The target was a lipocalin-like domain-containing protein from Reichenbachiella: MKKIYLTSLIIIAGLAFYACNSSNENTSKVSESLVGDWKVQWITYPDQSAPSNDSINYTMNGEMNILGNGKITINAFGYKNCIFGTDTLIHTLNWEVPSDTILNLTNDGDKYGIPYTIIELAENKVKLQLVEDVYLFLTK

The starting binder was a nanobody (VHH), numbered here sequentially along its chain: EVQLVESGGGQVETGGSLRLSCQASGSIDSFRFMAWFRQRPGKEREFVATIFLQSDRTTYGSSVKGRFTISRDNAKSTVYLQMNSLKPEDTAVYYCYAQKFVDFSWGQGTQVTVSS

Predicted structure:
Amino acid sequence: MKKIYLTSLIIIAGLAFYACNSSNENTSKVSESLVGDWKVQWITYPDQSAPSNDSINYTMNGEMNILGNGKITINAFGYKNCIFGTDTLIHTLNWEVPSDTILNLTNDGDKYGIPYTIIELAENKVKLQLVEDVYLFLTK
Amino acid sequence: EVQLVESGGGQVETGGSLRLSCQASGSIDSFRFMAWFRQRPGKEREFVATIFLQSDRTTYGSSVKGRFTISRDNAKSTVYLQMNSLKPEDTAVYYCYAQKFVDFSWGQGTQVTVSS
């Protein structure tokens, strides 16, 4: 009884552990660093190129929950005087790291995603760029 | 779900011009921005031009600045890319991109070929 359980437990646990590690062989150090729950700012950087008399607030706050299973949940929060109102917007996407400098987000069934360039990657901070003057700042 | 349809691609000689169009299936009045990307042979997709639809601010990649112009017509739900002084290195598939808020869409792409 006890001997059979110990042998079966070790084999099952060992196989499950190696299978999980094997299924994650394509995960780079970049992917592992991205997994987690992040506070996010979507920033359209107001610079000298933006209209100076434009009262539109381009900064948006939210959360990104980046999961090891390849899913990402995005919660974007409204606030008083935000052009998007005070509602929370929720979106779920797939994510992948096709290179050390790209975080690609896709909808289900899409052939192409949106390739964020990773311009900074640290334990508690990630900076992403989509196009010139469009950034995402992730913090823990 | 916004669908984007590109048109206006084709073959042109060096120094020529083309105008690309990207028509959205619905109103673009509430979009954050629309953009053009391109994928040159053997290269990753790269940024070409952006128009911020709430302010009309435009931005350009350094290799196209001064030669390409992005513009829009909200009544037609369409964004344009005027491409002048075309070079062989501008040969690529050009993709329209739209971002509403957290939602985004890609077009299928249109081929531009610039011959010497």
């Amino acid at each position: 009884m006890k001997k059979i359980y110990l042998t079966s437990l070790i084999i099952i646990a060992g196989l499950a552990f190696y299978a999980c590690n094997s299924s994650n062989e394509n995960t780079s150090k970049v992917s592992e660093s991205l997994v987690g729950d992040w506070k996010v700012q979507w920033i359209t950087y107001p610079d000298q190129s933006a209209p100076s008399n434009d009262s539109i607030n381009y900064t948006m706050n939210g959360e990104m929950n980046i999961l090891g299973n390849g899913k990402i949940t995005i919660n974007a929060f409204g606030y008083k005087n935000c052009i998007f109102g005070t509602d929370t917007l929720i979106h779920t996407l797939n994510w992948e790291v096709p290179s050390d400098t790209i975080l690609n987000l896709t909808n289900d069934g899409d052939k192409y995603g949106i390739p964020y360039t990773i311009i900074e990657l640290a334990e508690n901070k990630v900076k992403l760029q989509l196009v010139e003057d469009v950034y995402l700042f992730l913090t823990k | 779900e916004v669908q984007l349809v590109e048109s206006g691609g084709g073959q042109v000689e060096t120094g020529g011009s083309l105008r690309l169009s990207c028509q959205a299936s619905g109103s673009i009045d509430s979009f954050r921005f629309m953009a053009w990307f391109r994928q040159r042979p053997g290269k990753e997709r790269e940024f070409v031009a952006t128009i911020f639809l709430q302010s009309d601010r435009t931005t350009y990649g350094s290799s196209v600045k001064g030669r390409f112009t992005i513009s829009r017509d909200n009544a037609k739900s369409t964004v344009y890319l005027q491409m002048n002084s075309l070079k062989p290195e501008d040969t690529a598939v050009y993709y329209c991109y739209a971002q509403k808020f957290v939602d985004f869409s890609w077009g299928q792409g249109t081929q531009v070929t610039v011959s010497s």

The site lay mostly on target strands, where nonpolar residues such as Trp42, Met60, Leu89, Ile114, Leu130 and Val131 were bordered by loops bearing Phe84, Asn107, Asp110 and Asp133. All structures and outcomes below were computed, and none was checked by experiment. Each candidate was built on and compared with the running best, initially the starting design.

The first candidate had arginine in place of Ser55 (CDR2), which hydrogen-bonded to target Tyr58, and leucine in place of Phe104 (CDR3), which lay against target Leu93, Gly113 and Ile114. With both applied, binding was predicted to weaken, and neither was kept. The complex could not be modelled reliably, leaving the cause open.

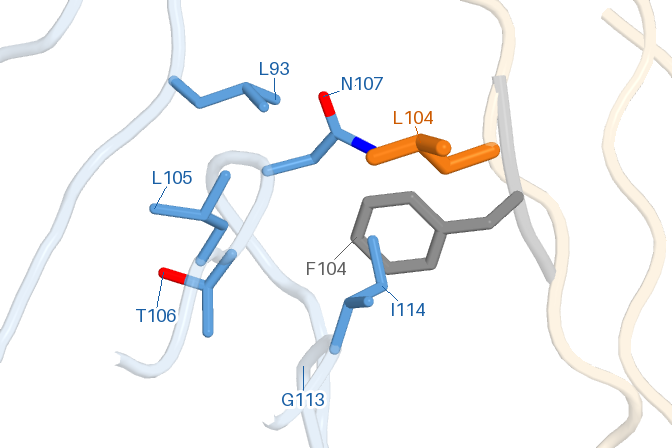
Leucine (orange) in place of binder Phe104 (gray), with target residues in blue, including Leu93, Gly113 and Ile114. The close-ups each come from a single predicted structure, whose polar contacts are dashed; a bond that most other predictions lack is treated as absent in the text.

The next candidate paired leucine in place of Phe104 with isoleucine in place of Phe33 (CDR1), whose ring touched target Leu130 and Val134. The pair compromised predicted affinity and was dropped. No dependable structure emerged to show which lost ring mattered.

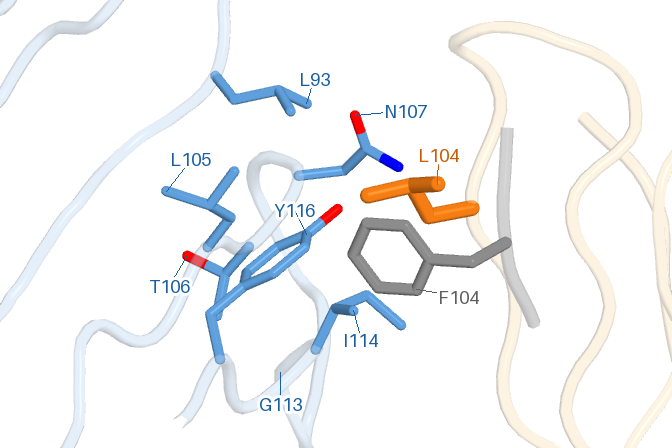
Leucine in place of Phe104, with target Leu93, Ile114 and Tyr116.

Asparagine was tried in place of Arg32 (CDR1), which hydrogen-bonded to target Thr44 and touched target Phe84. The binder was predicted to hold on about as tightly as the running best, which was retained. Asn32 kept the Phe84 contact without the hydrogen bond, suggesting that this bond contributed little.

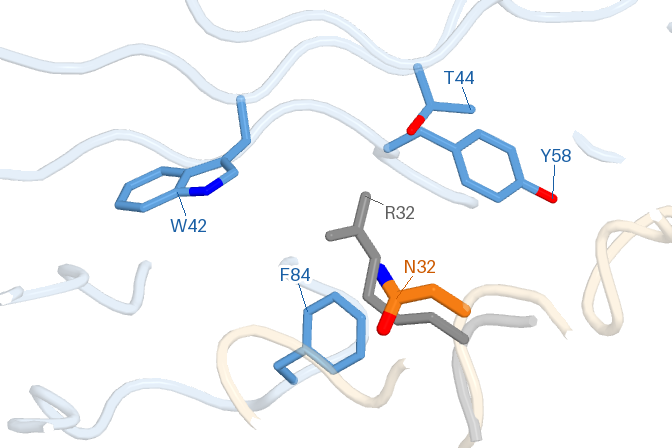
Asparagine in place of Arg32, with target Trp42, Thr44 and Phe84.

Another candidate combined tyrosine in place of Phe33, the neighbour of target Leu130 and Val134, with leucine in place of Phe104. These substitutions were expected to weaken binding and were discarded. The pose was again uncertain. Leu104, common to all three weaker candidates so far, was the likely liability, although it was never tested alone.

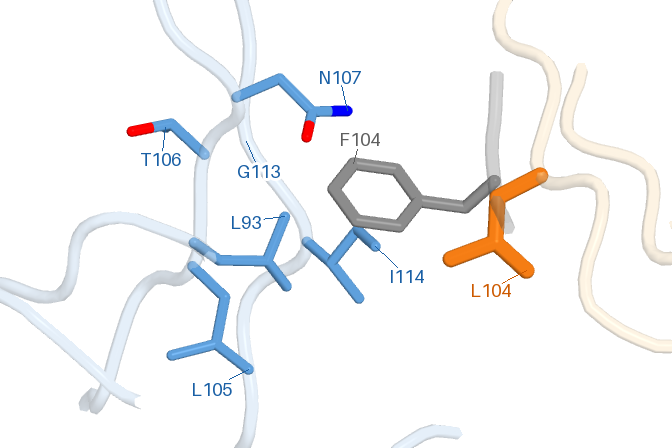
Leucine in place of Phe104, with target Leu93, Asn107 and Ile114.

Histidine alone in place of Phe33 put a more polar ring at the position that had touched target Leu130 and Val134. It had no clear effect on predicted binding and was not adopted. Without a trustworthy pose, the apparent tolerance could not be explained.

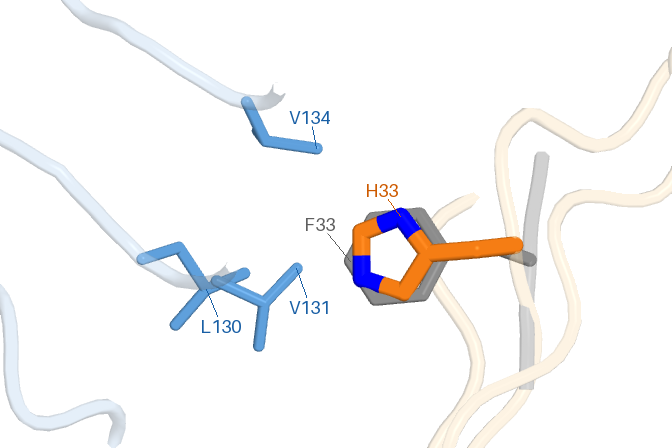
Histidine in place of Phe33, with target Leu130, Val131 and Val134.

Two CDR3 substitutions followed: proline in place of Phe101, which contacted target Met60, Ala76, Phe84 and Leu89, and tyrosine in place of Phe104, beside target Leu93, Gly113 and Ile114. Binding was predicted to strengthen greatly, and this became the running best. Tyr104 still lay against Gly113 and Ile114 but also hydrogen-bonded to target Asp110 and the backbone of target Asn107. Pro101 touched target Ile83, binder Val102 reached target Phe84 and Leu89, and binder Arg32 lost its hydrogen bond. The new hydroxyl may have anchored the loop while proline stiffened it, but their contributions could not be separated here.

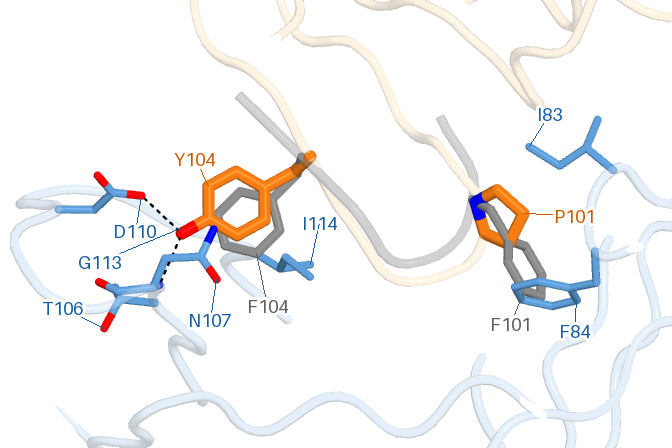
Tyrosine in place of Phe104 and proline in place of Phe101, with target Ile83, Asn107, Asp110 and Ile114.

Histidine was introduced in place of Gln99 (CDR3), which only grazed target Leu130. The substitution boosted predicted affinity and was carried forward. His99 rested against both Ile114 and Leu130 of the target, its flat ring probably covering this nonpolar patch better than a flexible amide. Elsewhere, binder Phe37 reached target Pro115, and the backbone of binder Val102 hydrogen-bonded to target His91.

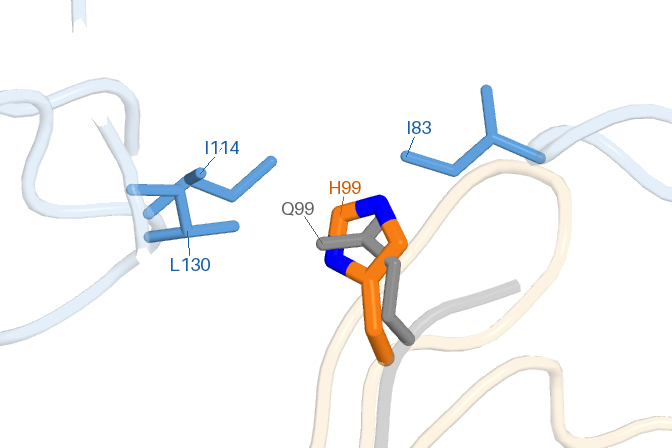
Histidine in place of Gln99, with target Ile114 and Leu130.

The following candidate had tyrosine in place of Pro101, by then touching target Phe84, and threonine in place of Asp103 (CDR3), which hydrogen-bonded to target Asn107. Its modelled grip was about as tight as that of the running best, and neither substitution was kept. Tyr101 spread across target Trp42, Met60 and Phe84, while Thr103 touched target His91 without bonding to Asn107. Hydrogen bonds from binder Thr59 and Val102 also disappeared, so extra packing may have been offset by lost polar contacts.

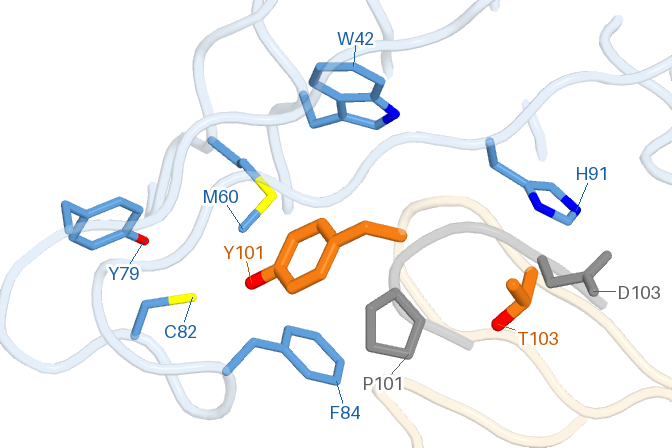
Tyrosine in place of Pro101 and threonine in place of Asp103, with target Trp42, Met60, Phe84 and His91.

Methionine was tried in place of Arg32, which now lay against target Ile83 and Gly85. It was expected to strengthen binding, and the candidate became the running best. The pose shifted, bringing Met32 against target Trp42 and Phe84, binder Pro101 to target Met60 and binder Val102 to target Ile74, although Val102 lost its backbone hydrogen bond. A flexible, nonpolar side chain plausibly suited these aromatic rings better than either charged arginine or short, polar asparagine.

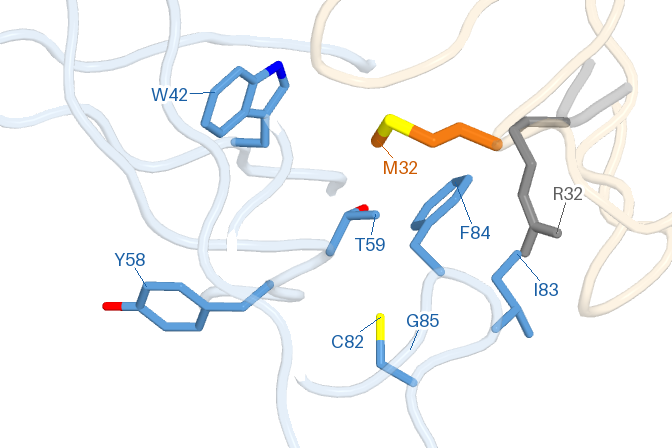
Methionine in place of Arg32, with target Trp42, Ile83 and Phe84.

Threonine was then put in place of Tyr104, which contacted target Thr106, Asn107, Gly113 and Ile114 and hydrogen-bonded to Asp110 and the Asn107 backbone. This severely impaired predicted binding and was rejected. Thr104 touched only Ile114, the pose moved, and binder His99 and Val102 also lost contacts. Threonine offered a hydroxyl, but apparently neither the reach to use it nor the bulk to fill the site.

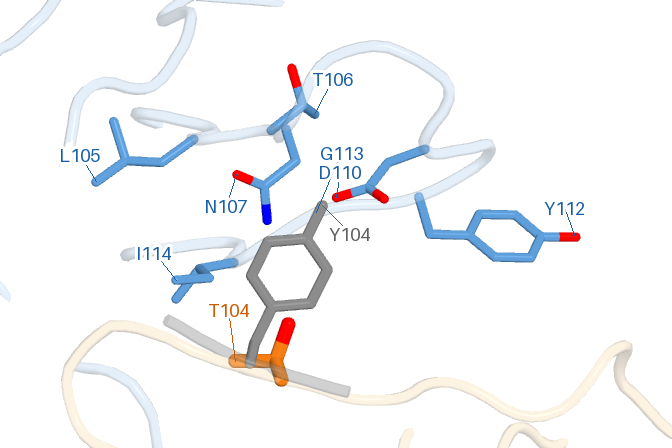
Threonine in place of Tyr104, with target Asn107, Asp110 and Ile114.

Phenylalanine in place of Tyr104 removed only the hydroxyl from the side chain that had reached target Asn107 and Asp110. Binding was predicted to weaken, so tyrosine stayed. Phe104 settled against target Leu93, Leu105, Thr106, Gly113 and Ile114 but made no hydrogen bond. Since the loss was smaller than with threonine, both ring and hydroxyl appeared to matter.

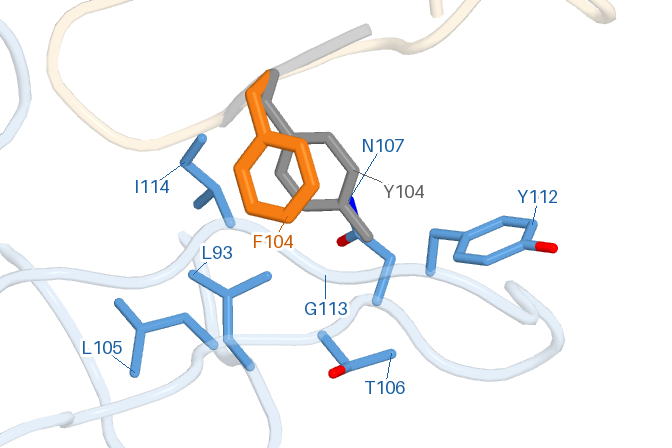
Phenylalanine in place of Tyr104, with target Leu93, Leu105, Asn107 and Ile114.

Methionine was substituted in place of Arg57 (CDR2), which touched target Pro46 and formed a salt bridge with target Asp133. The substitution spared predicted affinity but was not carried forward. Met57 kept only the Pro46 contact, implying that the salt bridge added little, as is common when such pairs are exposed to water.

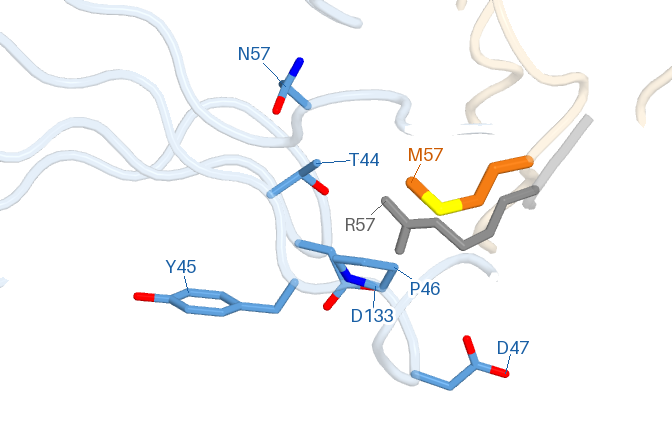
Methionine in place of Arg57, with target Pro46 and Asp133.

A further candidate had threonine in place of Val102 (CDR3), which sat among target Ile74, Leu89 and His91, together with phenylalanine in place of Tyr104, the partner of target Asp110. It was predicted to hold on far more loosely than the running best and was discarded. Thr102 touched target Ile74, Asn75, Ala76 and Leu89. Phe104 bonded to target Asn107 through its own backbone but not to Asp110, and binder Phe37 and Phe47 both left target Val131. The decline exceeded that for Phe104 alone, suggesting an added cost for a polar group in the largely nonpolar surroundings of position 102.

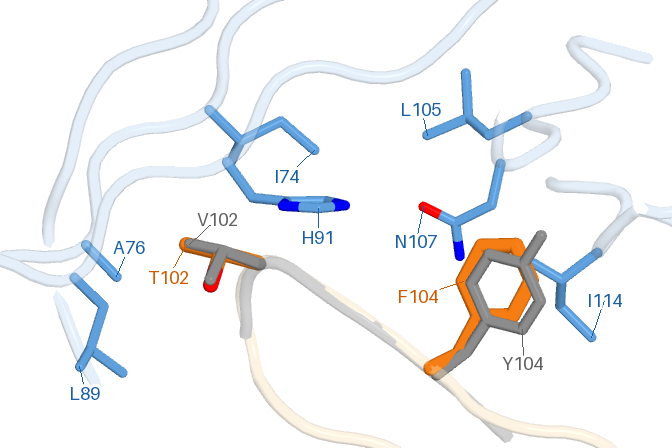
Phenylalanine in place of Tyr104 and threonine in place of Val102, with target Ile74, Leu89, Asn107 and Ile114.

Tyrosine in place of Phe52 (CDR2), which touched target Thr44 and Val134, was combined with isoleucine in place of Val102, next to target Ile74, Leu89 and His91. The pair was expected to leave binding essentially unchanged and was not kept. Tyr52 added a hydrogen bond to target Asp133 and contact with target Tyr58, while Ile102 also reached target Ile90. These additions did not explain the lack of gain, though both positions seemed to tolerate slightly larger relatives.

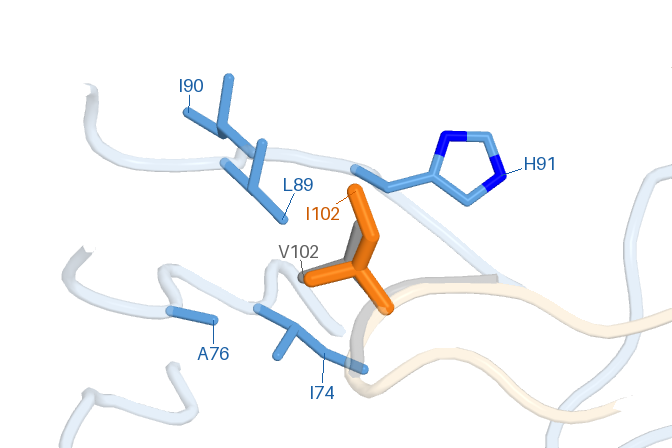
Isoleucine in place of Val102, with target Ile74, Leu89, Ile90 and His91.

Asparagine was tried in place of Asp103, which touched target His91 and hydrogen-bonded to target Asn107. It had no appreciable effect on modelled binding, and aspartate was retained. Asn103 hydrogen-bonded to both residues, while binder Phe37, Arg57 and Trp106 lost contacts elsewhere. The negative charge therefore seemed dispensable.

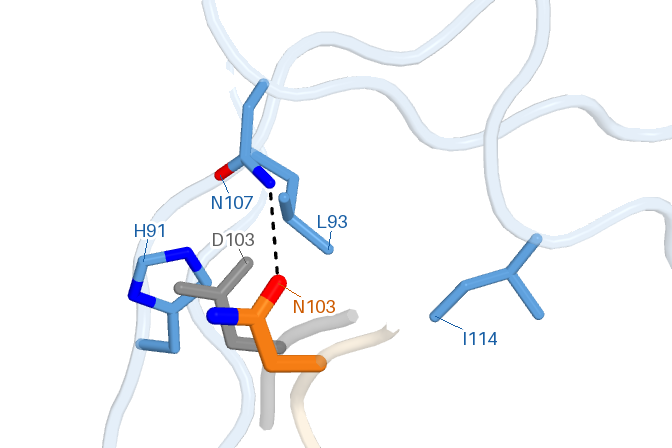
Asparagine in place of Asp103, with target His91 and Asn107.

The best design overall carried Met32, His99, Pro101 and Tyr104. It was predicted to bind far better than the starting design, with a confidently modelled interface. Its sequence was: EVQLVESGGGQVETGGSLRLSCQASGSIDSFMFMAWFRQRPGKEREFVATIFLQSDRTTYGSSVKGRFTISRDNAKSTVYLQMNSLKPEDTAVYYCYAHKPVDYSWGQGTQVTVSS

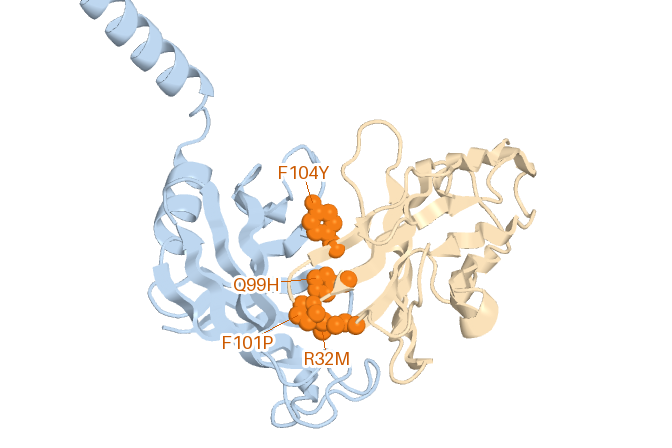
The final complex, with the target pale blue, the binder pale orange and side chains differing from the start as orange spheres.

Overall, the predictions favored an interface centered on CDR3. Binder position 104 was best served by tyrosine, with a ring against target Gly113 and Ile114 and a hydroxyl within reach of target Asn107 and Asp110. Also favored were histidine at binder position 99 over target Ile114 and Leu130, methionine at 32 against target Trp42 and Phe84, and a branched nonpolar residue at 102 beside target Ile74 and Leu89. Pro101 belonged to the largest predicted gain but was never tested alone. The binder's Phe33, Phe37, Phe47 and Phe52 covered the nonpolar patch around target Val131 and Val134, whereas charge at binder positions 57 and 103 appeared optional. The predictions argued against removing the ring or hydroxyl at 104 and, less directly, against a polar side chain at 102.